# Designing a minibinder against SlyA

The target is the transcriptional regulator SlyA from Eubacteriales.

Target sequence: MEEYIIKFATIIKELKRKNRSVISSYKLSPNEIDILVALDMEVYDKAAEIAERFEISKSLVCRSVDSLIKKGYIDTKKDEKDKRITRLILKEDAKPIVKLLKENRNKTTEVILKGIDKDELAIFNKVLDQMKKNLL

Starting binder sequence: MSTRRERLRRVARKIVRSPSRREAIVAAYVKKNPDLTDEEIEVLTVAYRIAGGPSPLADAIVEEALD

The two are predicted to dock like this:
Amino acid sequence: MEEYIIKFATIIKELKRKNRSVISSYKLSPNEIDILVALDMEVYDKAAEIAERFEISKSLVCRSVDSLIKKGYIDTKKDEKDKRITRLILKEDAKPIVKLLKENRNKTTEVILKGIDKDELAIFNKVLDQMKKNLL
Amino acid sequence: MSTRRERLRRVARKIVRSPSRREAIVAAYVKKNPDLTDEEIEVLTVAYRIAGGPSPLADAIVEEALD
């Protein structure tokens, strides 16, 4: 239904706006923010993984990695088993940024879920899972 | 420069029209333009995703919220 698509887009757009508003003083691009978020999740720490999962050009991920290194927010480290693999590491200077993003996500989750009981949320999650399956 | 914006539009259209070559086109543009701004990087990223997305809904969600 077209109405559902518009509602999804509106919610997602507002979530992105809130994230950028919280960290606007740090002068970070959207791709740089995505890399920092990915590293903080501790699921992805290789540039190639981030490029694939977030569907960002490998060349643009490399550019953003270089920029984050110059800003002092990340480092690189060669993988011990395969030195052709470069791993990305969050630095201490990035921790305040990541903390603000985490805090904003938690506050936003509370706001979005206000007035929604757990049974309604469980049904909504089932609907979302089915929609994801249908798009595959 | 006044032609810089025009070059960006042309490469973005080329990326969108060339799914199998999208990475090569972005890589060549990044190499020729070492001083890309954050805005230009975002345009290239959006074009890259449009070129790679067979699903309009998934692409719209990604572009509006999280990458």
């Amino acid at each position: 239904m077209e109405e559902y698509i518009i509602k999804f887009a509106t919610i997602i757009k507002e979530l992105k706006r809130k994230n950028r508003s919280v960290i606007s003083s740090y002068k970070l691009s959207p791709n740089e923010i995505d890399i920092l978020v990915a590293l903080d999740m501790e699921v992805y720490d290789k540039a190639a993984e981030i490029a694939e999962r977030f569907e960002i050009s490998k060349s643009l991920v490399c550019r953003s990695v270089d920029s984050l290194i110059k800003k002092g927010y990340i480092d690189t480290k060669k993988d011990e088993k395969d030195k052709r693999i470069t791993r990305l590491i969050l630095k201490e200077d990035a921790k305040p940024i990541v903390k603000l993003l985490k805090e904003n996500r938690n506050k936003t989750t509370e706001v979005i879920l206000k007035g929604i009981d757990k049974d309604e949320l469980a049904i909504f999650n089932k609907v979302l899972d089915q929609m994801k399956k249908n798009l595959l | 420069m006044s032609t810089r914006r025009e070059r960006l539009r042309r490469v973005a259209r080329k990326i969108v029209r060339s799914p199998s070559r999208r990475e090569a086109i972005v890589a060549a543009y990044v190499k020729k333009n070492p001083d890309l701004t954050d805005e230009e990087i975002e345009v290239l990223t959006v074009a890259y995703r449009i070129a790679g997305g067979p699903s309009p809904l998934a692409d719209a969600i990604v572009e509006e919220a999280l990458d």

Every structure and outcome here comes from computation rather than measurement.

## Design 1: Tyr48 to His, Arg49 to Met

Q: With the starting binder as parent, do Tyr48 to His and Arg49 to Met disrupt association with the target?

A: Yes, predicted association is disrupted. In the parent's third helix, Tyr48 rests against target Glu55, Ile56 and Ser57, while Arg49 hydrogen-bonds to the backbone of target Phe54 and Glu55. Methionine's side chain cannot donate such bonds, but the variant has no reliable pose to show which mutation matters.

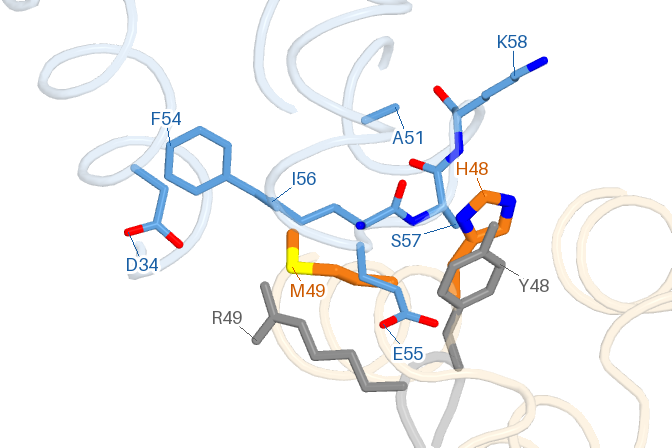
Tyr48 to His and Arg49 to Met, overlaid on the parent's pose near target Phe54 through Ser57, with old side chains gray, new ones orange and target residues blue. Each close-up shows one of several predicted models, with close polar atoms joined by dashes; the description keeps to bonds found in a majority of the models.

## Design 2: Val30 to Pro, Asp35 to Ala

Q: Do Val30 to Pro and Asp35 to Ala make a better binder than the parent?

A: No, the predicted binder is far poorer, and its placement is uncertain. The parent's Val30 touches target Leu60, while its loop residue Asp35 only grazes target Arg63. Proline lacks a backbone amide hydrogen and may distort the second helix, where Val30 sits.

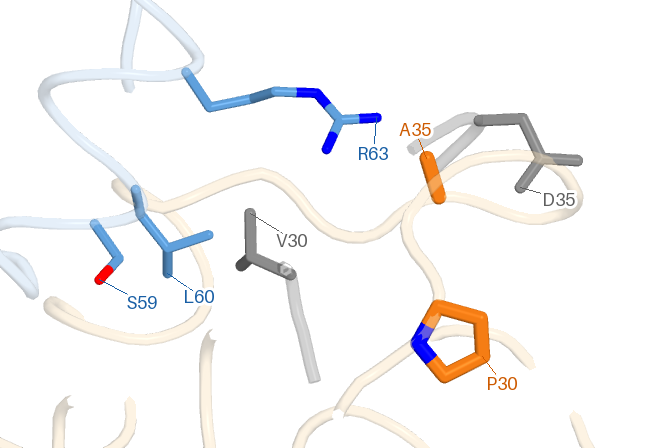
Val30 to Pro and Asp35 to Ala, overlaid on the parent's pose near target Ser59, Leu60 and Arg63.

## Design 3: Tyr48 to Ser, Ala65 to Tyr

Q: Is the binder with Tyr48 to Ser and Ala65 to Tyr a gain, a loss or neutral?

A: A predicted loss. Serine is probably too small to replace the ring covering target Glu55 through Ser57. The new tyrosine adds bulk to the fourth helix, where alanine just reaches target Lys16. No dependable pose emerges to test either explanation.

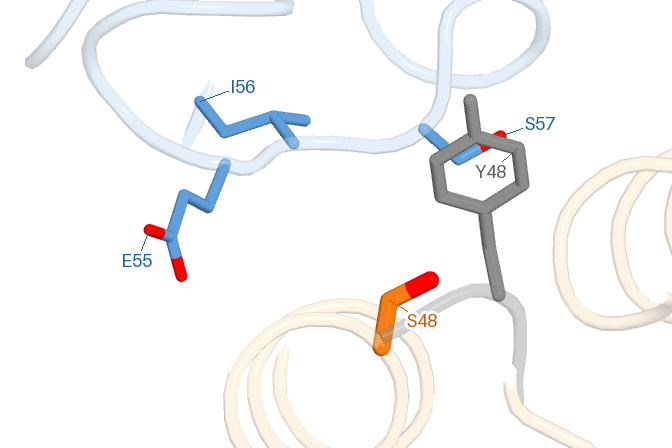
Tyr48 to Ser beside target Glu55, Ile56 and Ser57.

## Design 4: Asn33 to Tyr, Asp67 to Asn

Q: Do the binder mutations Asn33 to Tyr and Asp67 to Asn weaken the interaction?

A: Yes, the modelled interaction weakens greatly. The parent's loop residue Asn33 hydrogen-bonds through its backbone to target Arg63, and its terminal Asp67 has no lasting contact. Tyrosine might reshape the loop, but without a trustworthy pose the cause stays open.

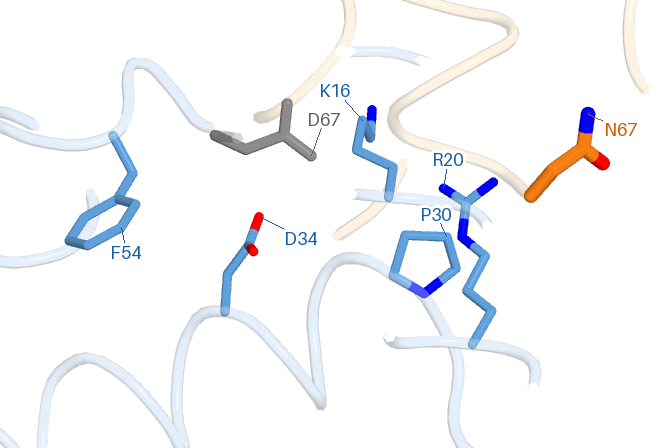
Asp67 to Asn, overlaid on the parent's pose, with target Lys16, Arg20 and Pro30.

## Design 5: Arg49 to Ala, Glu63 to Lys

Q: What is the verdict on the binder mutations Arg49 to Ala and Glu63 to Lys?

A: Unfavorable: weaker predicted binding, with no settled pose. Alanine removes the group that bonds to the backbone of target Phe54 and Glu55. That seems the likelier cause, since binder Glu63 in the fourth helix has no steady target partner, though its charge reversal could contribute.

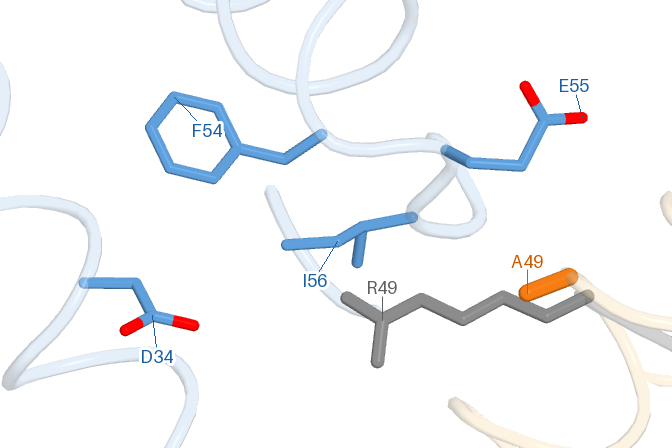
Arg49 to Ala beside target Asp34, Phe54 and Glu55.

## Design 6: Val26 to Ile, Gly53 to Trp

Q: Do Val26 to Ile and Gly53 to Trp disrupt the binder's association with the target?

A: No, predicted association is promoted, and this becomes the parent. In the second helix, Ile26 keeps valine's contacts with target Ser57 and Leu60. In a binder loop, Trp53 reaches target Leu135 where glycine held nothing, although binder Glu64 leaves target Ala9. Either mutation may help by burying more nonpolar surface.

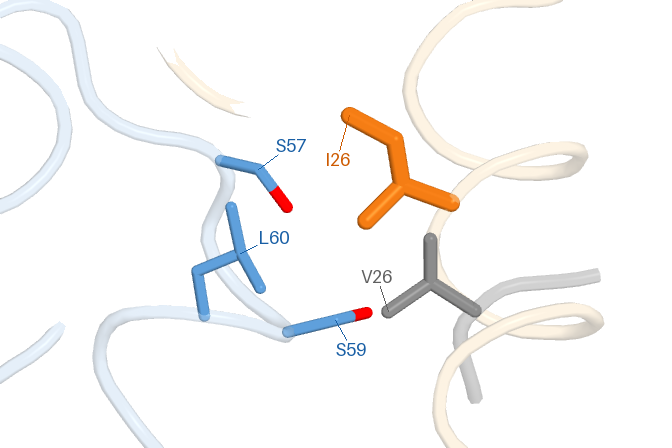
Val26 to Ile beside target Ser57, Ser59 and Leu60.

## Design 7: Ile26 to Tyr, Leu36 to Glu

Q: Is the version with Ile26 to Tyr and Leu36 to Glu a better binder?

A: No, it is predicted to be much poorer and cannot be placed reliably. Tyrosine may be too large for isoleucine's spot against target Ser57 and Leu60. The binder's loop residue Leu36 lies against target Arg63 and bonds to it through the backbone. Glutamate offers a complementary charge but may sacrifice that fit.

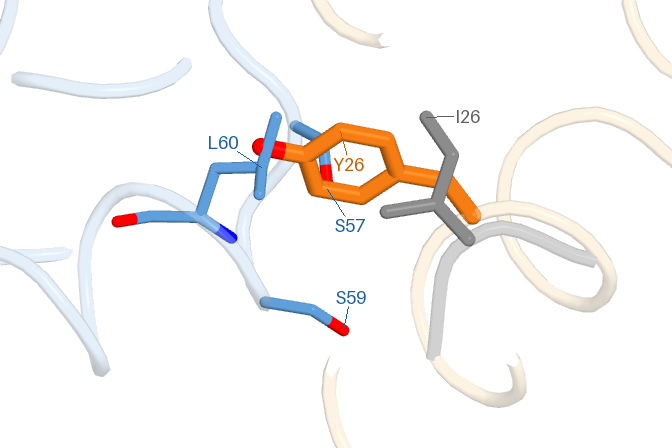
Ile26 to Tyr, overlaid on the parent's pose near target Ser57, Ser59 and Leu60.

## Design 8: Ala27 to Glu, Tyr48 to His

Q: Gain, loss or neutral for the binder with Ala27 to Glu and Tyr48 to His?

A: A loss in predicted binding. Position 27, in the second helix, only brushes target Ser59 either way. His48 still meets target Ile56 and Ser57, but trades packing against target Glu55 for a hydrogen bond to its backbone. That bond may not compensate for a smaller ring.

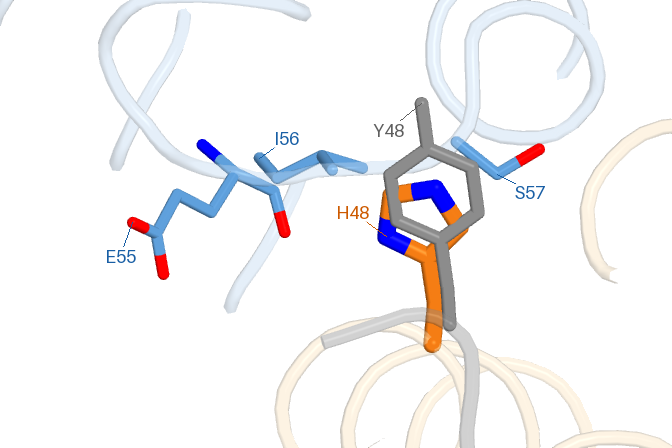
Tyr48 to His beside target Glu55, Ile56 and Ser57.

## Design 9: Ile41 to Ala, Glu42 to Gln

Q: Do Ile41 to Ala and Glu42 to Gln, in the binder's third helix, weaken the interaction?

A: No, the computed interaction tightens, and both mutations carry forward. Ala41 gives up isoleucine's close contact with target Leu60, while neutral Gln42 settles against target Pro30, which glutamate hardly reached. Target Arg63 loses its bond to the backbone of binder Pro34 and gains a salt bridge with binder Asp38. The smaller alanine may make room for this rearrangement, but neither mutation is tested alone.

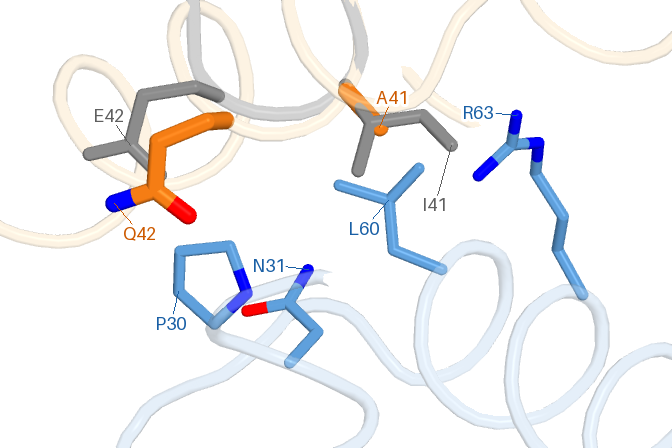
Ile41 to Ala and Glu42 to Gln beside target Pro30, Asn31, Leu60 and Arg63.

## Design 10: Tyr48 to Val

Q: What is the verdict on changing binder Tyr48 to Val?

A: Unfavorable: far weaker predicted binding, with no convincing pose. This single mutation isolates the tyrosine's importance. Short, branched valine probably cannot span target Glu55, Ile56 and Ser57, and it also suits a helix less well.

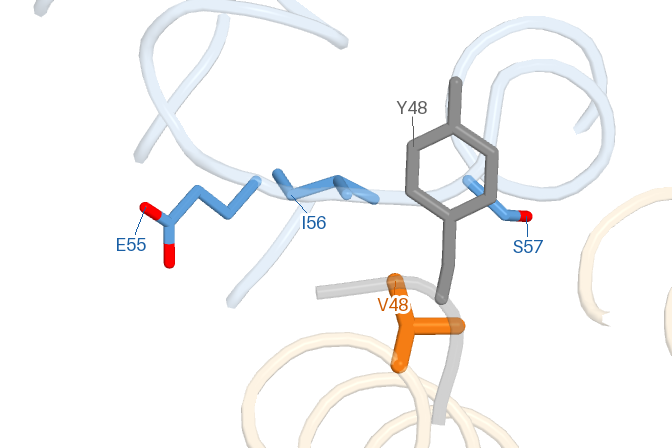
Tyr48 to Val beside target Glu55, Ile56 and Ser57.

## Design 11: Glu23 to Ser, Pro54 to Ile

Q: Do the binder mutations Glu23 to Ser and Pro54 to Ile disrupt association?

A: Yes, predicted association is severely disrupted. From the second helix, Glu23 hydrogen-bonds to target Ser57 and Ser59 and to the backbone of target Lys58 and Ser59. A target helix begins here, and such sites generally welcome a negative charge. Serine loses the whole network, while Ile54 in the binder's loop loses proline's faint touch on target Leu135.

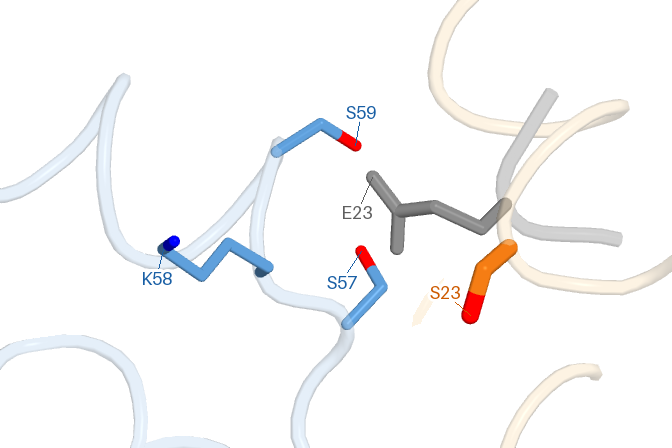
Glu23 to Ser beside target Ser57, Lys58 and Ser59.

## Design 12: Leu44 to Val, Tyr48 to His

Q: Do Leu44 to Val and Tyr48 to His give a better binder than the parent?

A: No, a far poorer one is predicted. Both third-helix positions keep their partners, target Leu60 for Val44 and target Glu55 through Ser57 for His48. Binder Val30 also gains contact with target Leu60, but binder Glu23 loses its hydrogen bonds to target Ser57 and Ser59. Smaller side chains may seat the helices differently.

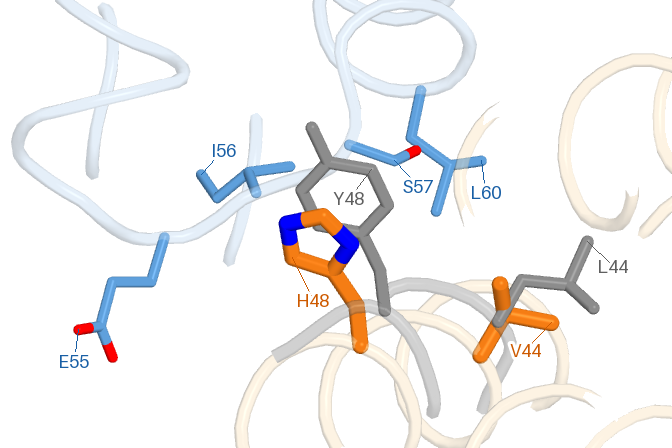
Leu44 to Val and Tyr48 to His beside target Glu55, Ile56, Ser57 and Leu60.

## Design 13: Leu36 to Lys, Ala41 to Arg

Q: Is the binder with Leu36 to Lys and Ala41 to Arg a gain, a loss or neutral?

A: A large predicted loss. The parent's Leu36 contacts target Arg63, and its Ala41 skims target Asn31, Leu60 and Arg63. Long, positive side chains could crowd and repel that arginine, though no reliable pose confirms it.

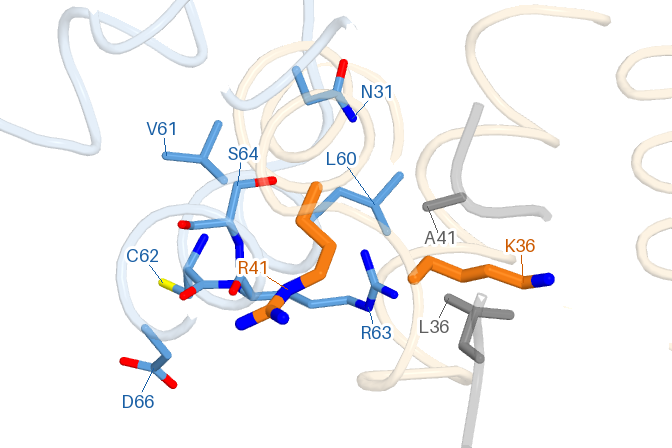
Leu36 to Lys and Ala41 to Arg, overlaid on the parent's pose near target Asn31, Leu60 and Arg63.

## Design 14: Ser55 to Pro

Q: Does changing binder Ser55 to Pro weaken the interaction?

A: No, the predicted interaction tightens, making this the new parent. Neither residue steadily touches the target, so contacts do not explain the gain. The position starts the fourth helix, where proline is often well tolerated and may stiffen the backbone usefully.

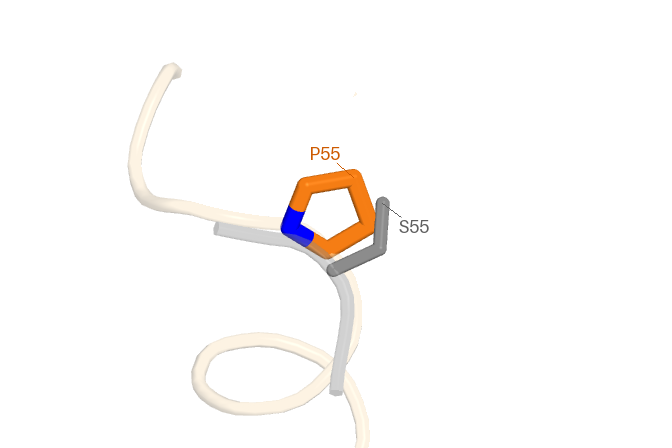
Ser55 to Pro, with no target residue near enough to draw.

## Design 15: Glu23 to Asp, Trp53 to Ile

Q: What is the verdict on the binder mutations Glu23 to Asp and Trp53 to Ile?

A: Unfavorable: weaker binding is expected. Aspartate keeps the charge but seems too short, retaining only the bond to the backbone of target Lys58. Ile53 loses the contact that tryptophan makes in this parent with target Leu136, and binder Thr45 no longer rests on target Ile56.

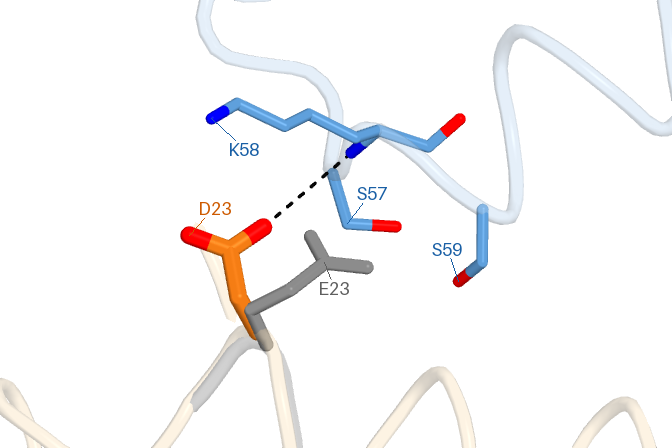
Glu23 to Asp beside target Ser57, Lys58 and Ser59.

## Design 16: Ala41 to Phe

Q: Does changing binder Ala41 to Phe disrupt association?

A: Yes, modelled association is badly disrupted. The ring presses against target Asn31, Leu60 and Arg63, which alanine only skims, and binder Val30 also meets that arginine. However, binder Asp38 loses its salt bridge to target Arg63, and binder Gln42 leaves target Pro30. Bulk here appears to displace more valuable contacts, even though Asp38 escapes the like charge of target Glu32.

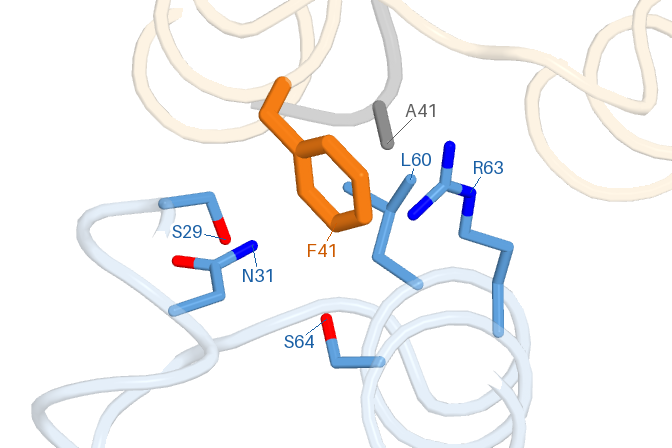
Ala41 to Phe beside target Asn31, Leu60 and Arg63.

## Design 17: Ala27 to Arg, Arg49 to Trp

Q: Is the version with Ala27 to Arg and Arg49 to Trp a better binder?

A: No, it is computed to be far poorer. Binder position 27 still only grazes target Ser59. Trp49 stays against target Glu55 but loses arginine's salt bridge to target Asp34 and its bonds to the target backbone, plausibly the main cost. The pose shifts, with binder Leu57 gaining target Ile5 and binder Trp53 losing target Leu136.

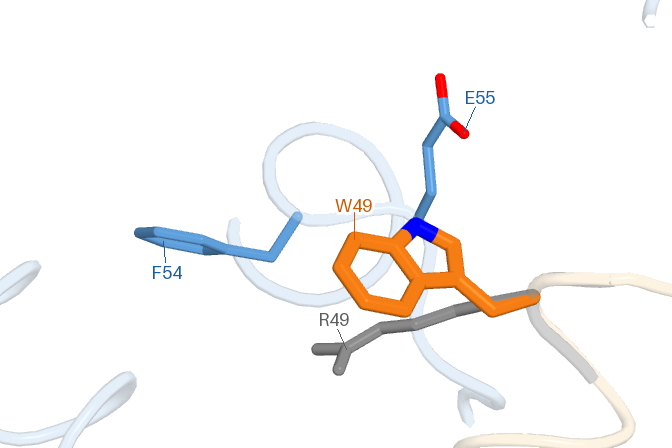
Arg49 to Trp near target Phe54 and Glu55, with the parent overlaid on the new pose.

## Design 18: Glu23 to Asp, Leu44 to Ile

Q: Gain, loss or neutral for the binder with Glu23 to Asp and Leu44 to Ile?

A: A large loss in predicted binding. Ile44 keeps leucine's contact with target Leu60, but Asp23 scarcely reaches target Ser57 through Ser59, and binder Thr45 slips off target Ile56. Losing glutamate's hydrogen bonds probably matters, although isoleucine's different branching may add to the cost.

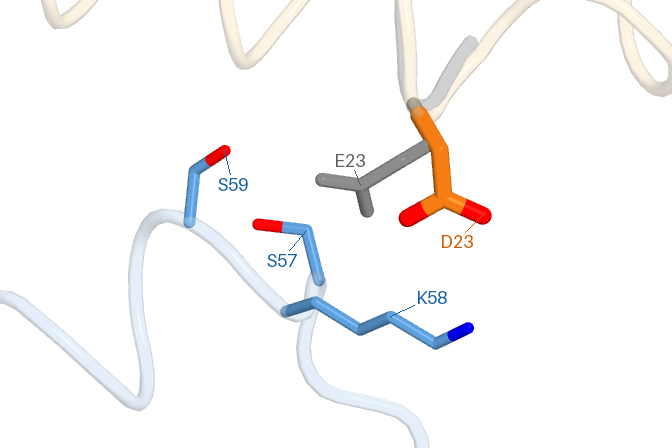
Glu23 to Asp beside target Ser57, Lys58 and Ser59.

## Design 19: Tyr48 to Ala

Q: Does changing binder Tyr48 to Ala weaken the interaction?

A: Yes, the predicted interaction weakens sharply. Alanine keeps none of the ring's contacts with target Glu55, Ile56 and Ser57. Since alanine suits helices well, lost contact surface is the likely cause.

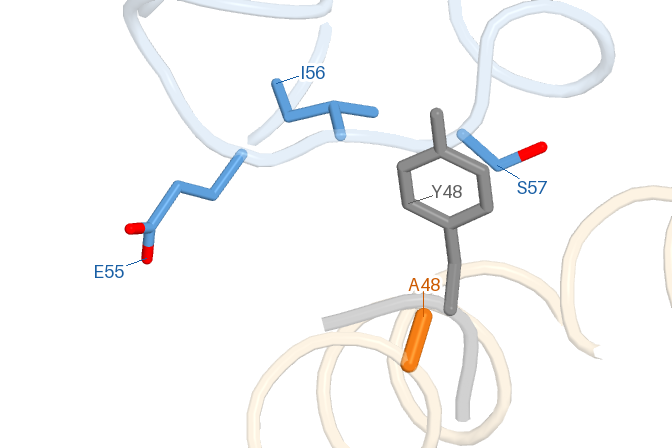
Tyr48 to Ala beside target Glu55, Ile56 and Ser57.

## What SlyA wants from a binder

Design 14 is the best overall, with far better predicted binding than the starting binder. It carries Val26 to Ile, Ile41 to Ala, Glu42 to Gln, Gly53 to Trp and Ser55 to Pro.

Final binder sequence: MSTRRERLRRVARKIVRSPSRREAIIAAYVKKNPDLTDEEAQVLTVAYRIAGWPPPLADAIVEEALD

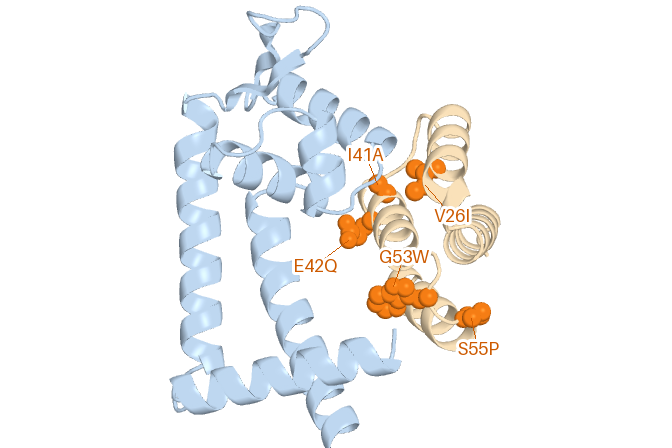
The final complex, with the target pale blue, the binder pale orange and side chains that differ from the start as orange spheres.

The predictions favor a firm hold on the target stretch from Phe54 to Leu60. On the binder, that means a long acidic Glu23 at the start of the target helix, a broad aromatic Tyr48 across the preceding loop, and a positive Arg49 that bonds to the target backbone and pairs with target Asp34. Binder Ile26 and Leu44 supply aliphatic surface against target Leu60, while binder Thr45 links target Asn31 and Ile56.

Near target Arg63, the favored binder has nonpolar Leu36, acidic Asp38 and a small Ala41, with neutral Gln42 against target Pro30. Its hydrophobic Trp53 and Leu57 meet target Leu136 and Leu135, and its Pro55 helps without steady contact. Of the retained mutations, only that proline is tested alone.

The predictions disfavor smaller side chains at binder position 48 and bulk at 41. Paired mutations also argue, less directly, against shortening binder Glu23, replacing binder Arg49, Leu36 or Leu44, putting proline within the second helix, or adding positive charge beside target Arg63.